The starting design was an 81-residue minibinder that lay against a bacterial 8-oxo-dGTP diphosphatase with a loop and two helices. Every structure and change in binding described here was computed, and none was measured.

Target sequence: MKCRAEKALLPYNESETNLNKKTIRVVAAVIWDCSGGEKRIFATARGYGDYKGMWEFPGGKIEAGETPQEALVREIKEELTATIAVGELIKTIEYDYPEFHLSMDCFLAEVESGQLVLKEAEAARWLTKDELDEVNWLPADRELIEEIKNRIV

Starting binder: SIEEKAERLRRLVEEYIRRAKERGQPLVNFPNVDPELRELYEEIRRARRELRAALKALGSPEEAIRFVDELEVRAMREARQ

This is the structural model for those sequences.
């Protein structure tokens, strides 16, 4: 027999007296390409969850024992089937969601081998500089867009 | 009309995905080396810009972005099923 009080106690009765909001560490890949004569970056739209249909740079959580770069290579292989070469760190985005703090290391990347195939995302695009404002970015990812416009594309 | 532009964008996205599946091409292998997929991709970009421009003339730029994006995402999802 499920009790509403048990669920209420689990969802952070302590939040106001305790500033221990958990930090989730993630990595994201800004995969770029210029082989077609115009610089483009790759983005995906989420296939499920609270932000379904919103756009982000692919990536995921860093797991115990991984460097950020190792996590990123693993996540891209799992989500998109390709192997990427991880380049320089573009920026670390710190963003406060209601339930947690996000710390996202954003790396420049290129496809090293294989092809990008969607395993989980519901949509994807290669975006030129002028197209970066044409999609509905997740809040944290939106904070990276001006940096990309100014330095990458 | 807005409705006509939206329907054109939706149809082009569906056709792109259908043809990509038939040809065994990844949905996102850009630049497309397949000439037909490349042409469809460019038609989609034009249709998107036309719809967005028409919507911006009627309302908020932010609402136009969301409307067009949601339409394309839905079309991609439905065509992939």
């Amino acid at each position: 027999m499920k009790c509403r009080a048990e669920k209420a106690l689990l969802p952070y009765n302590e939040s106001e007296t305790n500033l221990n909001k958990k930090t989730i560490r993630v990595v994201a890949a800004v995969i770029w390409d210029c082989s077609g004569g115009e610089k483009r970056i790759f983005a995906t739209a989420r296939g499920y969850g609270d932000y379904k249909g919103m756009w982000e740079f692919p990536g995921g959580k860093i797991e115990a024992g991984e460097t950020p770069q190792e996590a990123l290579v693993r996540e891209i292989k799992e989500e998109l089937t390709a192997t990427i070469a991880v380049g320089e760190l573009i920026k670390t985005i710190e963003y406060d969601y209601p339930e947690f703090h996000l710390s996202m290391d954003c790396f420049l990347a290129e496809v090293e081998s294989g092809q990008l195939v969607l395993k989980e995302a519901e949509a994807a695009r290669w975006l030129t500089k002028d197209e970066l404002d044409e999609v509905n970015w997740l809040p944290a990812d939106r904070e990276l867009i001006e940096e990309i416009k100014n330095r990458i594309v | 009309s807005i409705e006509e532009k939206a329907e054109r964008l939706r149809r082009l996205v569906e056709e792109y995905i259908r043809r990509a599946k038939e040809r065994g091409q990844p949905l996102v292998n850009f630049p497309n080396v397949d000439p037909e997929l490349r042409e469809l991709y460019e038609e989609i970009r034009r249709a998107r810009r036309e719809l967005r421009a028409a919507l911006k003339a009627l309302g908020s730029p932010e609402e136009a972005i969301r409307f067009v994006d949601e339409l394309e995402v839905r079309a991609m999802r439905e065509a992939r099923q």

The binder's loop placed Val28 on target Phe42 and Ala124, and Phe30 on target Arg40 and Trp126. Helix 2 presented arginines to the target's acidic Glu131 and Glu134, while helix 3 crossed target Trp55 and the strand from Glu122 to Arg125. Below, swapped positions always belong to the binder, and the residues they touch belong to the target.

The first step was Glu42Asp/Arg48Met/Asp69Glu. Glu42 had grazed target Arg40, Arg48 had formed a salt bridge with Glu131, and Asp69 had hydrogen-bonded to Trp55. Predicted affinity decreased. No reliable pose emerged, so the loss of Arg48's charge is only a possible cause.

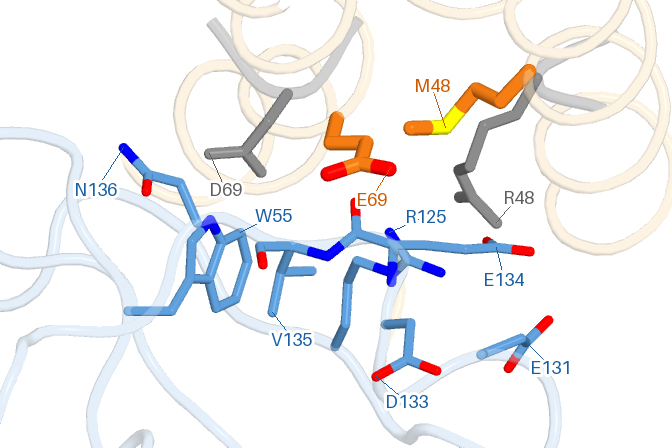
Asp69Glu and Arg48Met laid onto the earlier pose near target Trp55, Arg125 and Glu131, with old side chains gray, new ones orange and target residues blue. Each close-up shows one of several predicted models, with close polar atoms joined by dashes; some don't hold up in repeat predictions, and the text doesn't count them.

Val28Glu/Pro31Thr/Ile65Val changed the loop valine resting on target Phe42, a proline skimming Asp33 and Ser35, and a helix 3 residue lying against Glu134 and Val135. The modelled interaction got weaker, and the binder's placement was uncertain. A carboxylate would plausibly suit the greasy Phe42 patch poorly.

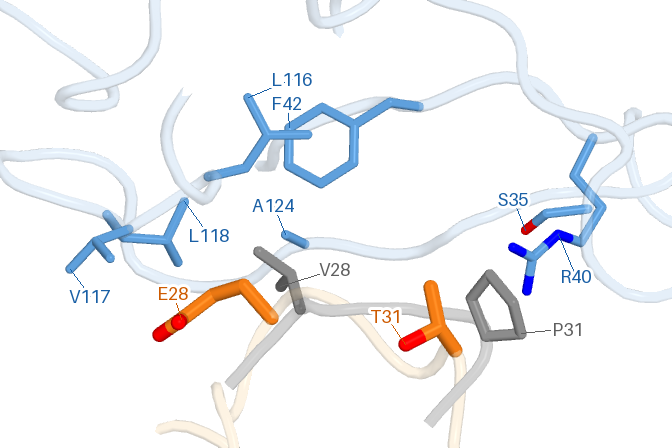
Val28Glu and Pro31Thr near target Ser35, Phe42 and Ala124.

In Leu27Val/Phe30Trp/Met76Lys, the old leucine had just reached target Leu118, the phenylalanine had covered Arg40 and Trp126, and the methionine on helix 3 had met Ala123. The swaps were predicted to destabilize the complex. There was no dependable structure to show why.

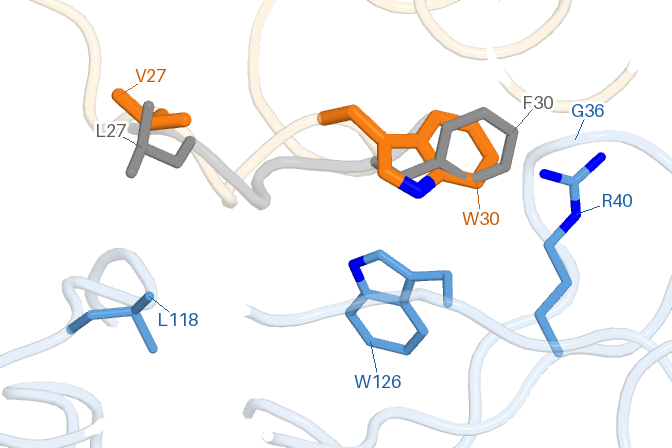
Phe30Trp and Leu27Val near target Arg40, Leu118 and Trp126.

Next came Pro26Gln/Asp69Val/Glu72Arg. Pro26 had rested on target Gln115 and Val117, Asp69 had bonded to Trp55, and Glu72 had paired with Arg125. Predicted affinity fell sharply. The pose was unresolved, but an arginine at position 72 could turn attraction to Arg125 into repulsion, and valine's side chain cannot hydrogen-bond.

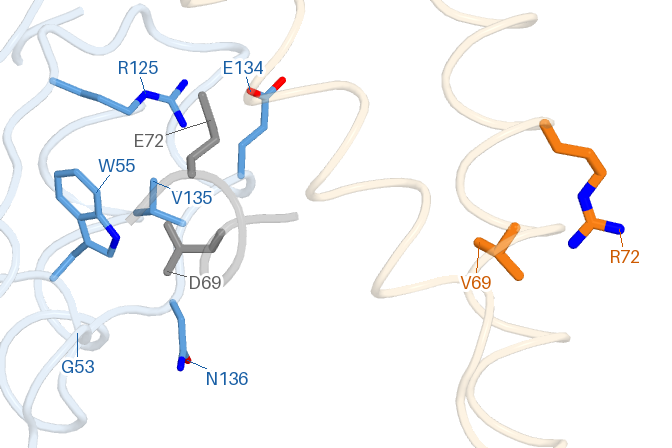
Asp69Val and Glu72Arg laid onto the earlier pose near target Trp55 and Arg125.

Phe30Glu/Arg48Met/Ile65His replaced the ring on target Trp126, an arginine paired with Glu131, and the isoleucine on Glu134 and Val135. The modelled interaction weakened. Lost packing or lost charge could be responsible, though no trustworthy pose was available to check.

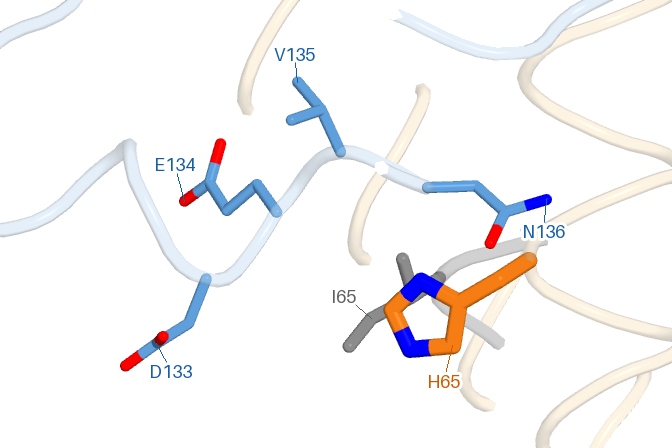
Ile65His near target Glu134 and Val135.

Leu27Phe/Phe30Tyr/Arg52Asn altered the loop's light touch on target Leu118, its ring against Arg40 and Trp126, and a helix 2 contact with Glu134. Predicted affinity increased greatly, and this became the working design. Tyr30 kept the old ring's partners, while Phe27 and Asn52 only brushed the target. Elsewhere, binder Lys56 gained a salt bridge to Glu134, Asn29 reached Gln115, and Ile65 reached Asn136. The benefit may have come from the binder settling differently, and no single swap can be credited.

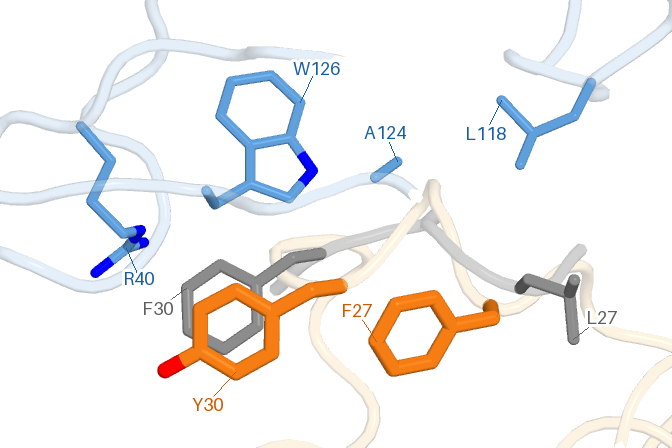
Phe30Tyr and Leu27Phe near target Arg40, Leu118, Ala124 and Trp126.

On that background came Tyr41Phe/Arg66Tyr/Asp69Leu. Tyr41, on helix 2, had hydrogen-bonded to the backbone of target Trp126, Arg66 had grazed Asn136, and Asp69 had made polar contacts with Trp55, Arg125 and Asn136. The step was predicted to destabilize the complex severely and gave no clear pose. Removing both a hydroxyl and a carboxylate probably cost those polar links.

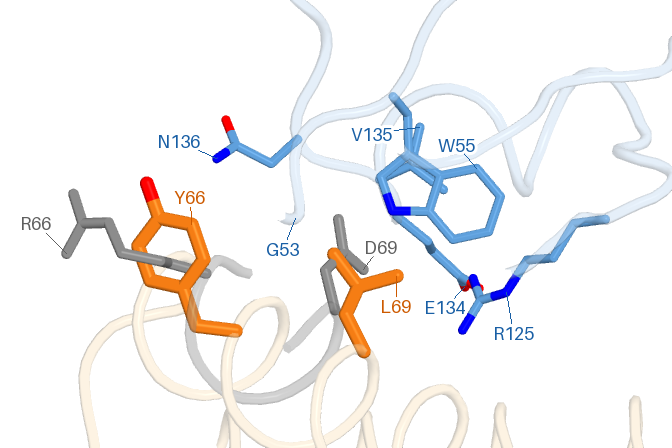
Asp69Leu and Arg66Tyr near target Trp55, Arg125 and Asn136.

Asn29Phe/Ile65Lys changed residues that had lain on target Gln115 and on Glu134 through Asn136, respectively. Predicted affinity went down. Phe29 met Ala124 and Lys65 bonded to the backbone of Asp133, but position 65 left Val135 and Asn136, and binder Lys56 lost its salt bridge. The new contacts apparently did not repay these losses.

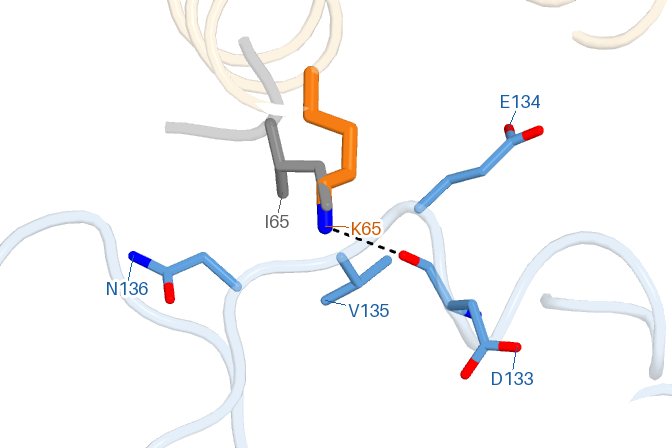
Ile65Lys near target Asp133, Glu134 and Val135.

Before Asn29Leu/Tyr30Gly/Tyr41Glu, the asparagine had touched target Gln115, Tyr30 had covered Arg40 and Trp126, and Tyr41 had bonded to the Trp126 backbone. The modelled interaction got much weaker. All three new residues made only glancing contact. Glu41 also brought negative charge to a helix facing target glutamates, which may have added repulsion.

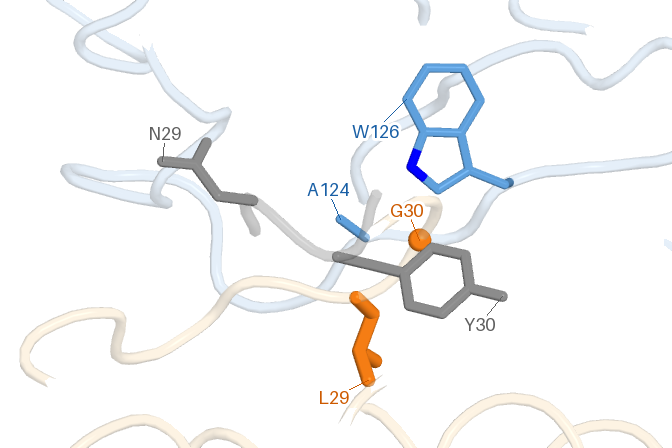
Asn29Leu and Tyr30Gly near target Ala124 and Trp126, with the old binder laid onto the new pose.

Tyr30Met/Arg77Pro exchanged that same loop ring and a helix 3 arginine paired with target Glu122. Predicted affinity dropped steeply, leaving the pose in doubt. Proline cannot keep the salt bridge and tends to disrupt helices, making it a reasonable suspect.

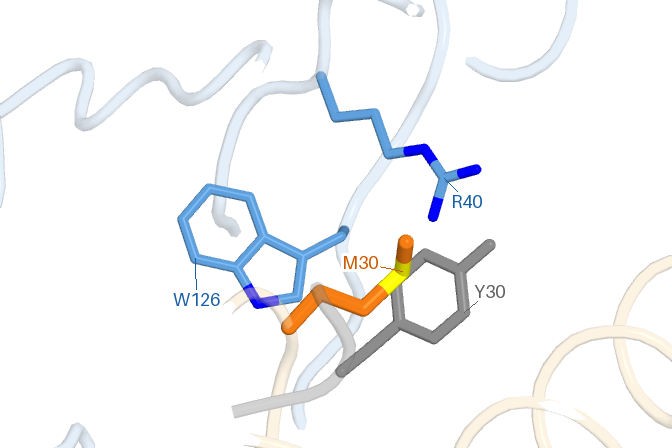
Tyr30Met near target Arg40 and Trp126.

Val28Ile/Asn52Arg/Asp69Ser followed. Val28 had nestled among target Phe42, Leu116, Leu118 and Ala124, Asn52 had scarcely reached Glu134, and Asp69 had engaged Trp55, Arg125 and Asn136. These swaps were predicted to stabilize the complex, and all were carried forward. The restored Arg52 formed a salt bridge with Glu134, and Ser69 kept the hydrogen bond to Trp55. Ile28 moved against Arg125 while binder Phe27 took over Phe42 and Leu116. Better charge pairing and a repacked loop may both have helped.

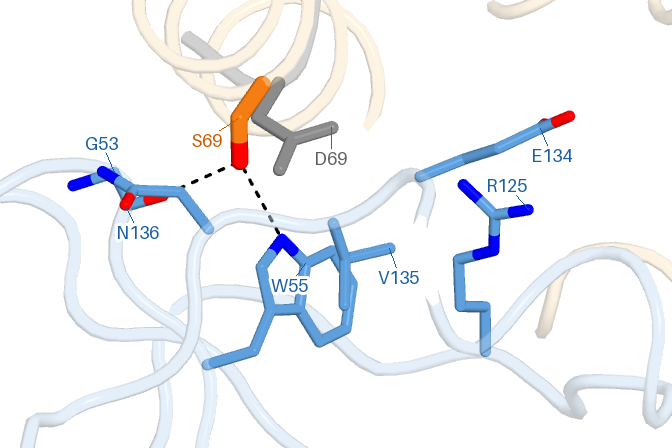
Asp69Ser near target Gly53, Trp55 and Arg125.

Asn29Leu/Arg48Thr/Glu72Asn involved a loop residue with a backbone hydrogen bond to target Arg40, and two charged residues near Arg125. The modelled interaction weakened greatly. Leu29 leaned on Arg125, but Thr48 and Asn72 found no lasting partners, and binder Phe27 left its hydrophobic patch. The shortened helix side chains may have supported the pose less well.

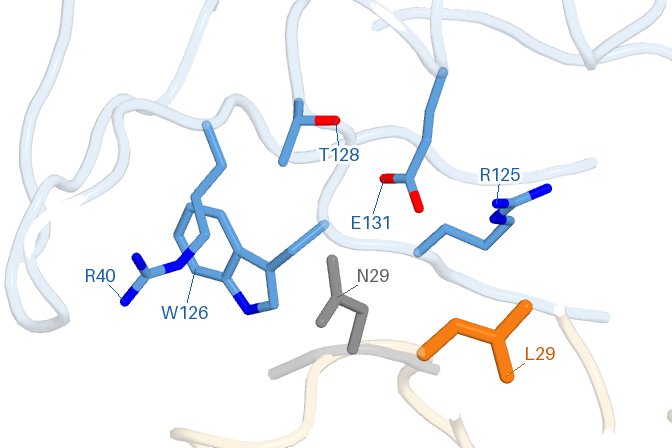
Asn29Leu near target Arg40, Arg125 and Trp126.

In Pro31Gln/Glu70Asp/Met76Arg, the proline had rested on target Asp33 and Trp126, the glutamate had lacked a regular partner, and the methionine had covered Trp55 and Ala123. A large decrease in predicted affinity followed, with no credible pose. As with the earlier lysine, a charge at position 76 may be ill suited to that nonpolar surface.

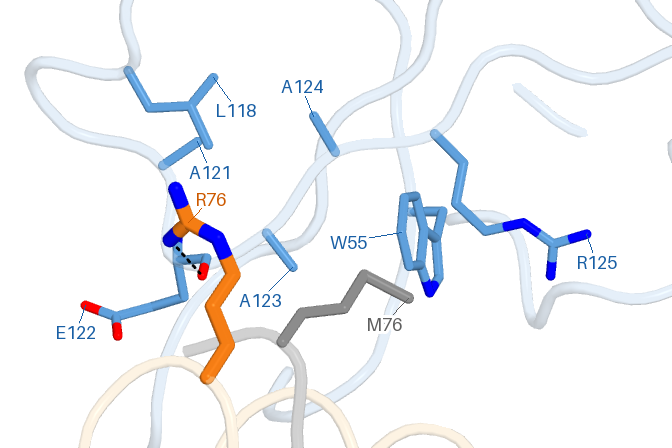
Met76Arg near target Trp55 and Ala123.

Ser69Asn/Glu70Arg changed the serine bonded to target Trp55 and its unengaged neighbour. The pair was predicted to destabilize the complex strongly. Asn69 kept the bond and added contacts with Glu134 through Asn136, while Arg70 stayed free. However, binder Phe27 lost Phe42 and Leu116, and Ile28 lost Arg125, suggesting that local gains came at the loop's expense.

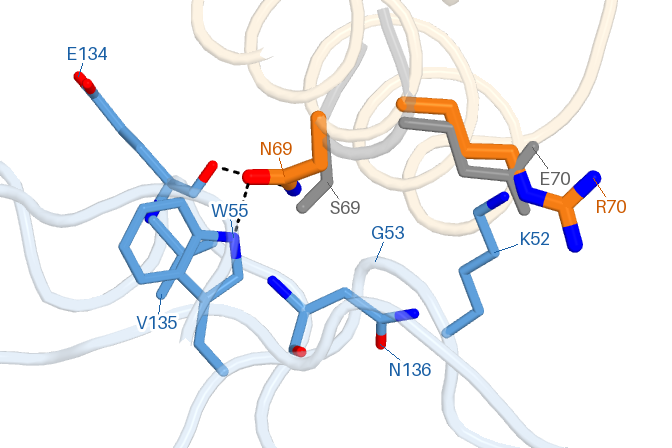
Ser69Asn and Glu70Arg near target Lys52, Trp55 and Asn136.

Then came Gln25His/Tyr41Asn/Glu70Leu. Gln25 had skimmed target Gln115, Tyr41 had hydrogen-bonded to Arg125 and Glu131, and Glu70 had held no steady partner. Predicted affinity was essentially unchanged, so the working design stayed. His25 and Asn41 made no lasting contact, but Leu70 met Lys52 and Gly53, and binder Arg45 paired with Glu131. Gains and losses may have cancelled.

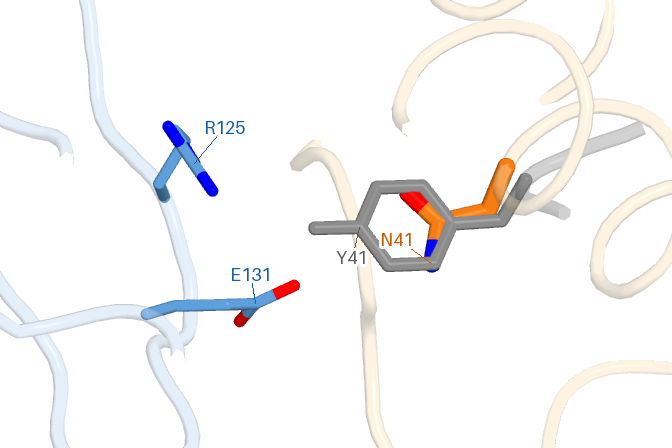
Tyr41Asn near target Arg125 and Glu131.

Ile28Gln/Tyr41Arg/Ile65Tyr replaced a loop residue with a backbone bond to target Trp126, the tyrosine bonded to Arg125 and Glu131, and the isoleucine on Glu134 and Val135. The modelled interaction became far weaker. Although Arg41 paired with Glu131, Gln28 lacked the backbone bond, Tyr65 missed Val135, and binder Arg52 lost its salt bridge. Together these losses probably outweighed the new pair.

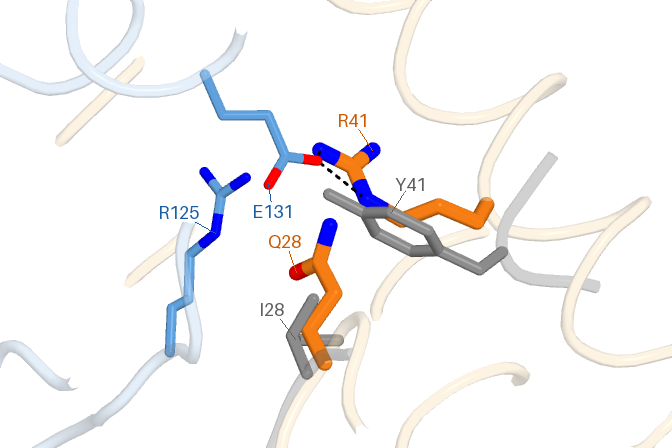
Ile28Gln and Tyr41Arg near target Arg125 and Glu131.

Asn29Leu/Tyr30Gly revisited the loop, where Asn29 had a backbone bond to target Arg40 and Tyr30 by now only brushed Trp126. Predicted affinity increased, and both swaps were kept. Leu29 lay on Arg125 and formed backbone-to-backbone hydrogen bonds with Ala124 and Trp126, while binder Ile28 replaced Phe27 on Phe42 and Leu116. Glycine's flexibility may have let the loop align with the target strand. The same pair had fared badly alongside Tyr41Glu on an earlier working design, so its value seemed to depend on context.

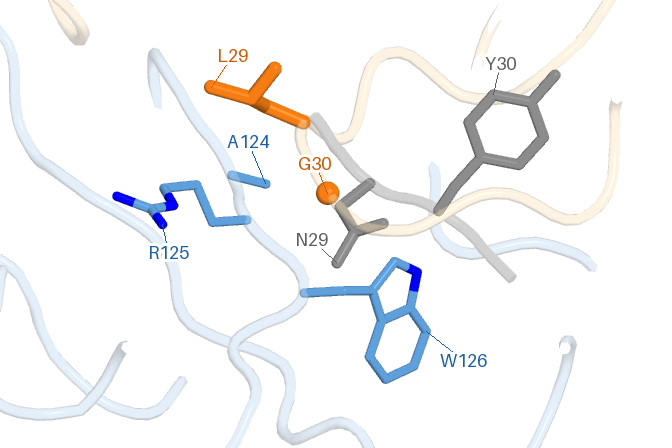
Asn29Leu and Tyr30Gly near target Ala124, Arg125 and Trp126, with the old binder laid onto the new pose.

That step produced the best design overall, with predicted affinity far above the start. Its net swaps were Leu27Phe/Val28Ile/Asn29Leu/Phe30Gly/Asp69Ser.

Final binder: SIEEKAERLRRLVEEYIRRAKERGQPFILGPNVDPELRELYEEIRRARRELRAALKALGSPEEAIRFVSELEVRAMREARQ

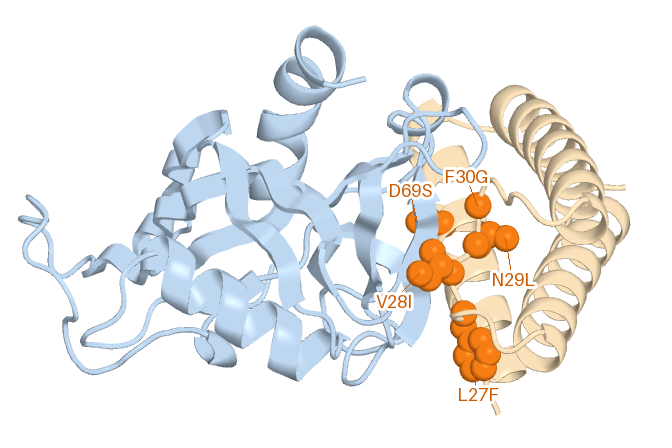
The final complex, with the target pale blue, the binder pale orange and side chains that differ from the start as orange spheres.

For this target, the predictions favored a binder loop that paired its backbone with the Ala124 to Trp126 strand and put a hydrophobic side chain, here Ile28, on Phe42 and Leu116. Leucine at 29 with glycine at 30 suited that arrangement. On helix 2, they favored arginines at 45, 48 and 52 facing target glutamates. Tyr41 added hydrogen bonds, though one variant did about as well without it. On helix 3, they favored aliphatic residues at 65, 73 and 76, a small hydrogen-bonding residue at 69 for target Trp55, glutamate at 72 for Arg125, and arginines at 77 and 80 around Glu122.

The predictions argued against polar residues at 28, bulky or charged replacements at 65, nonpolar residues at 69, positive charge at 72 or 76, proline at 77 and loss of Arg48. Each of these cautions is an inference, because every swap was tested in the company of others.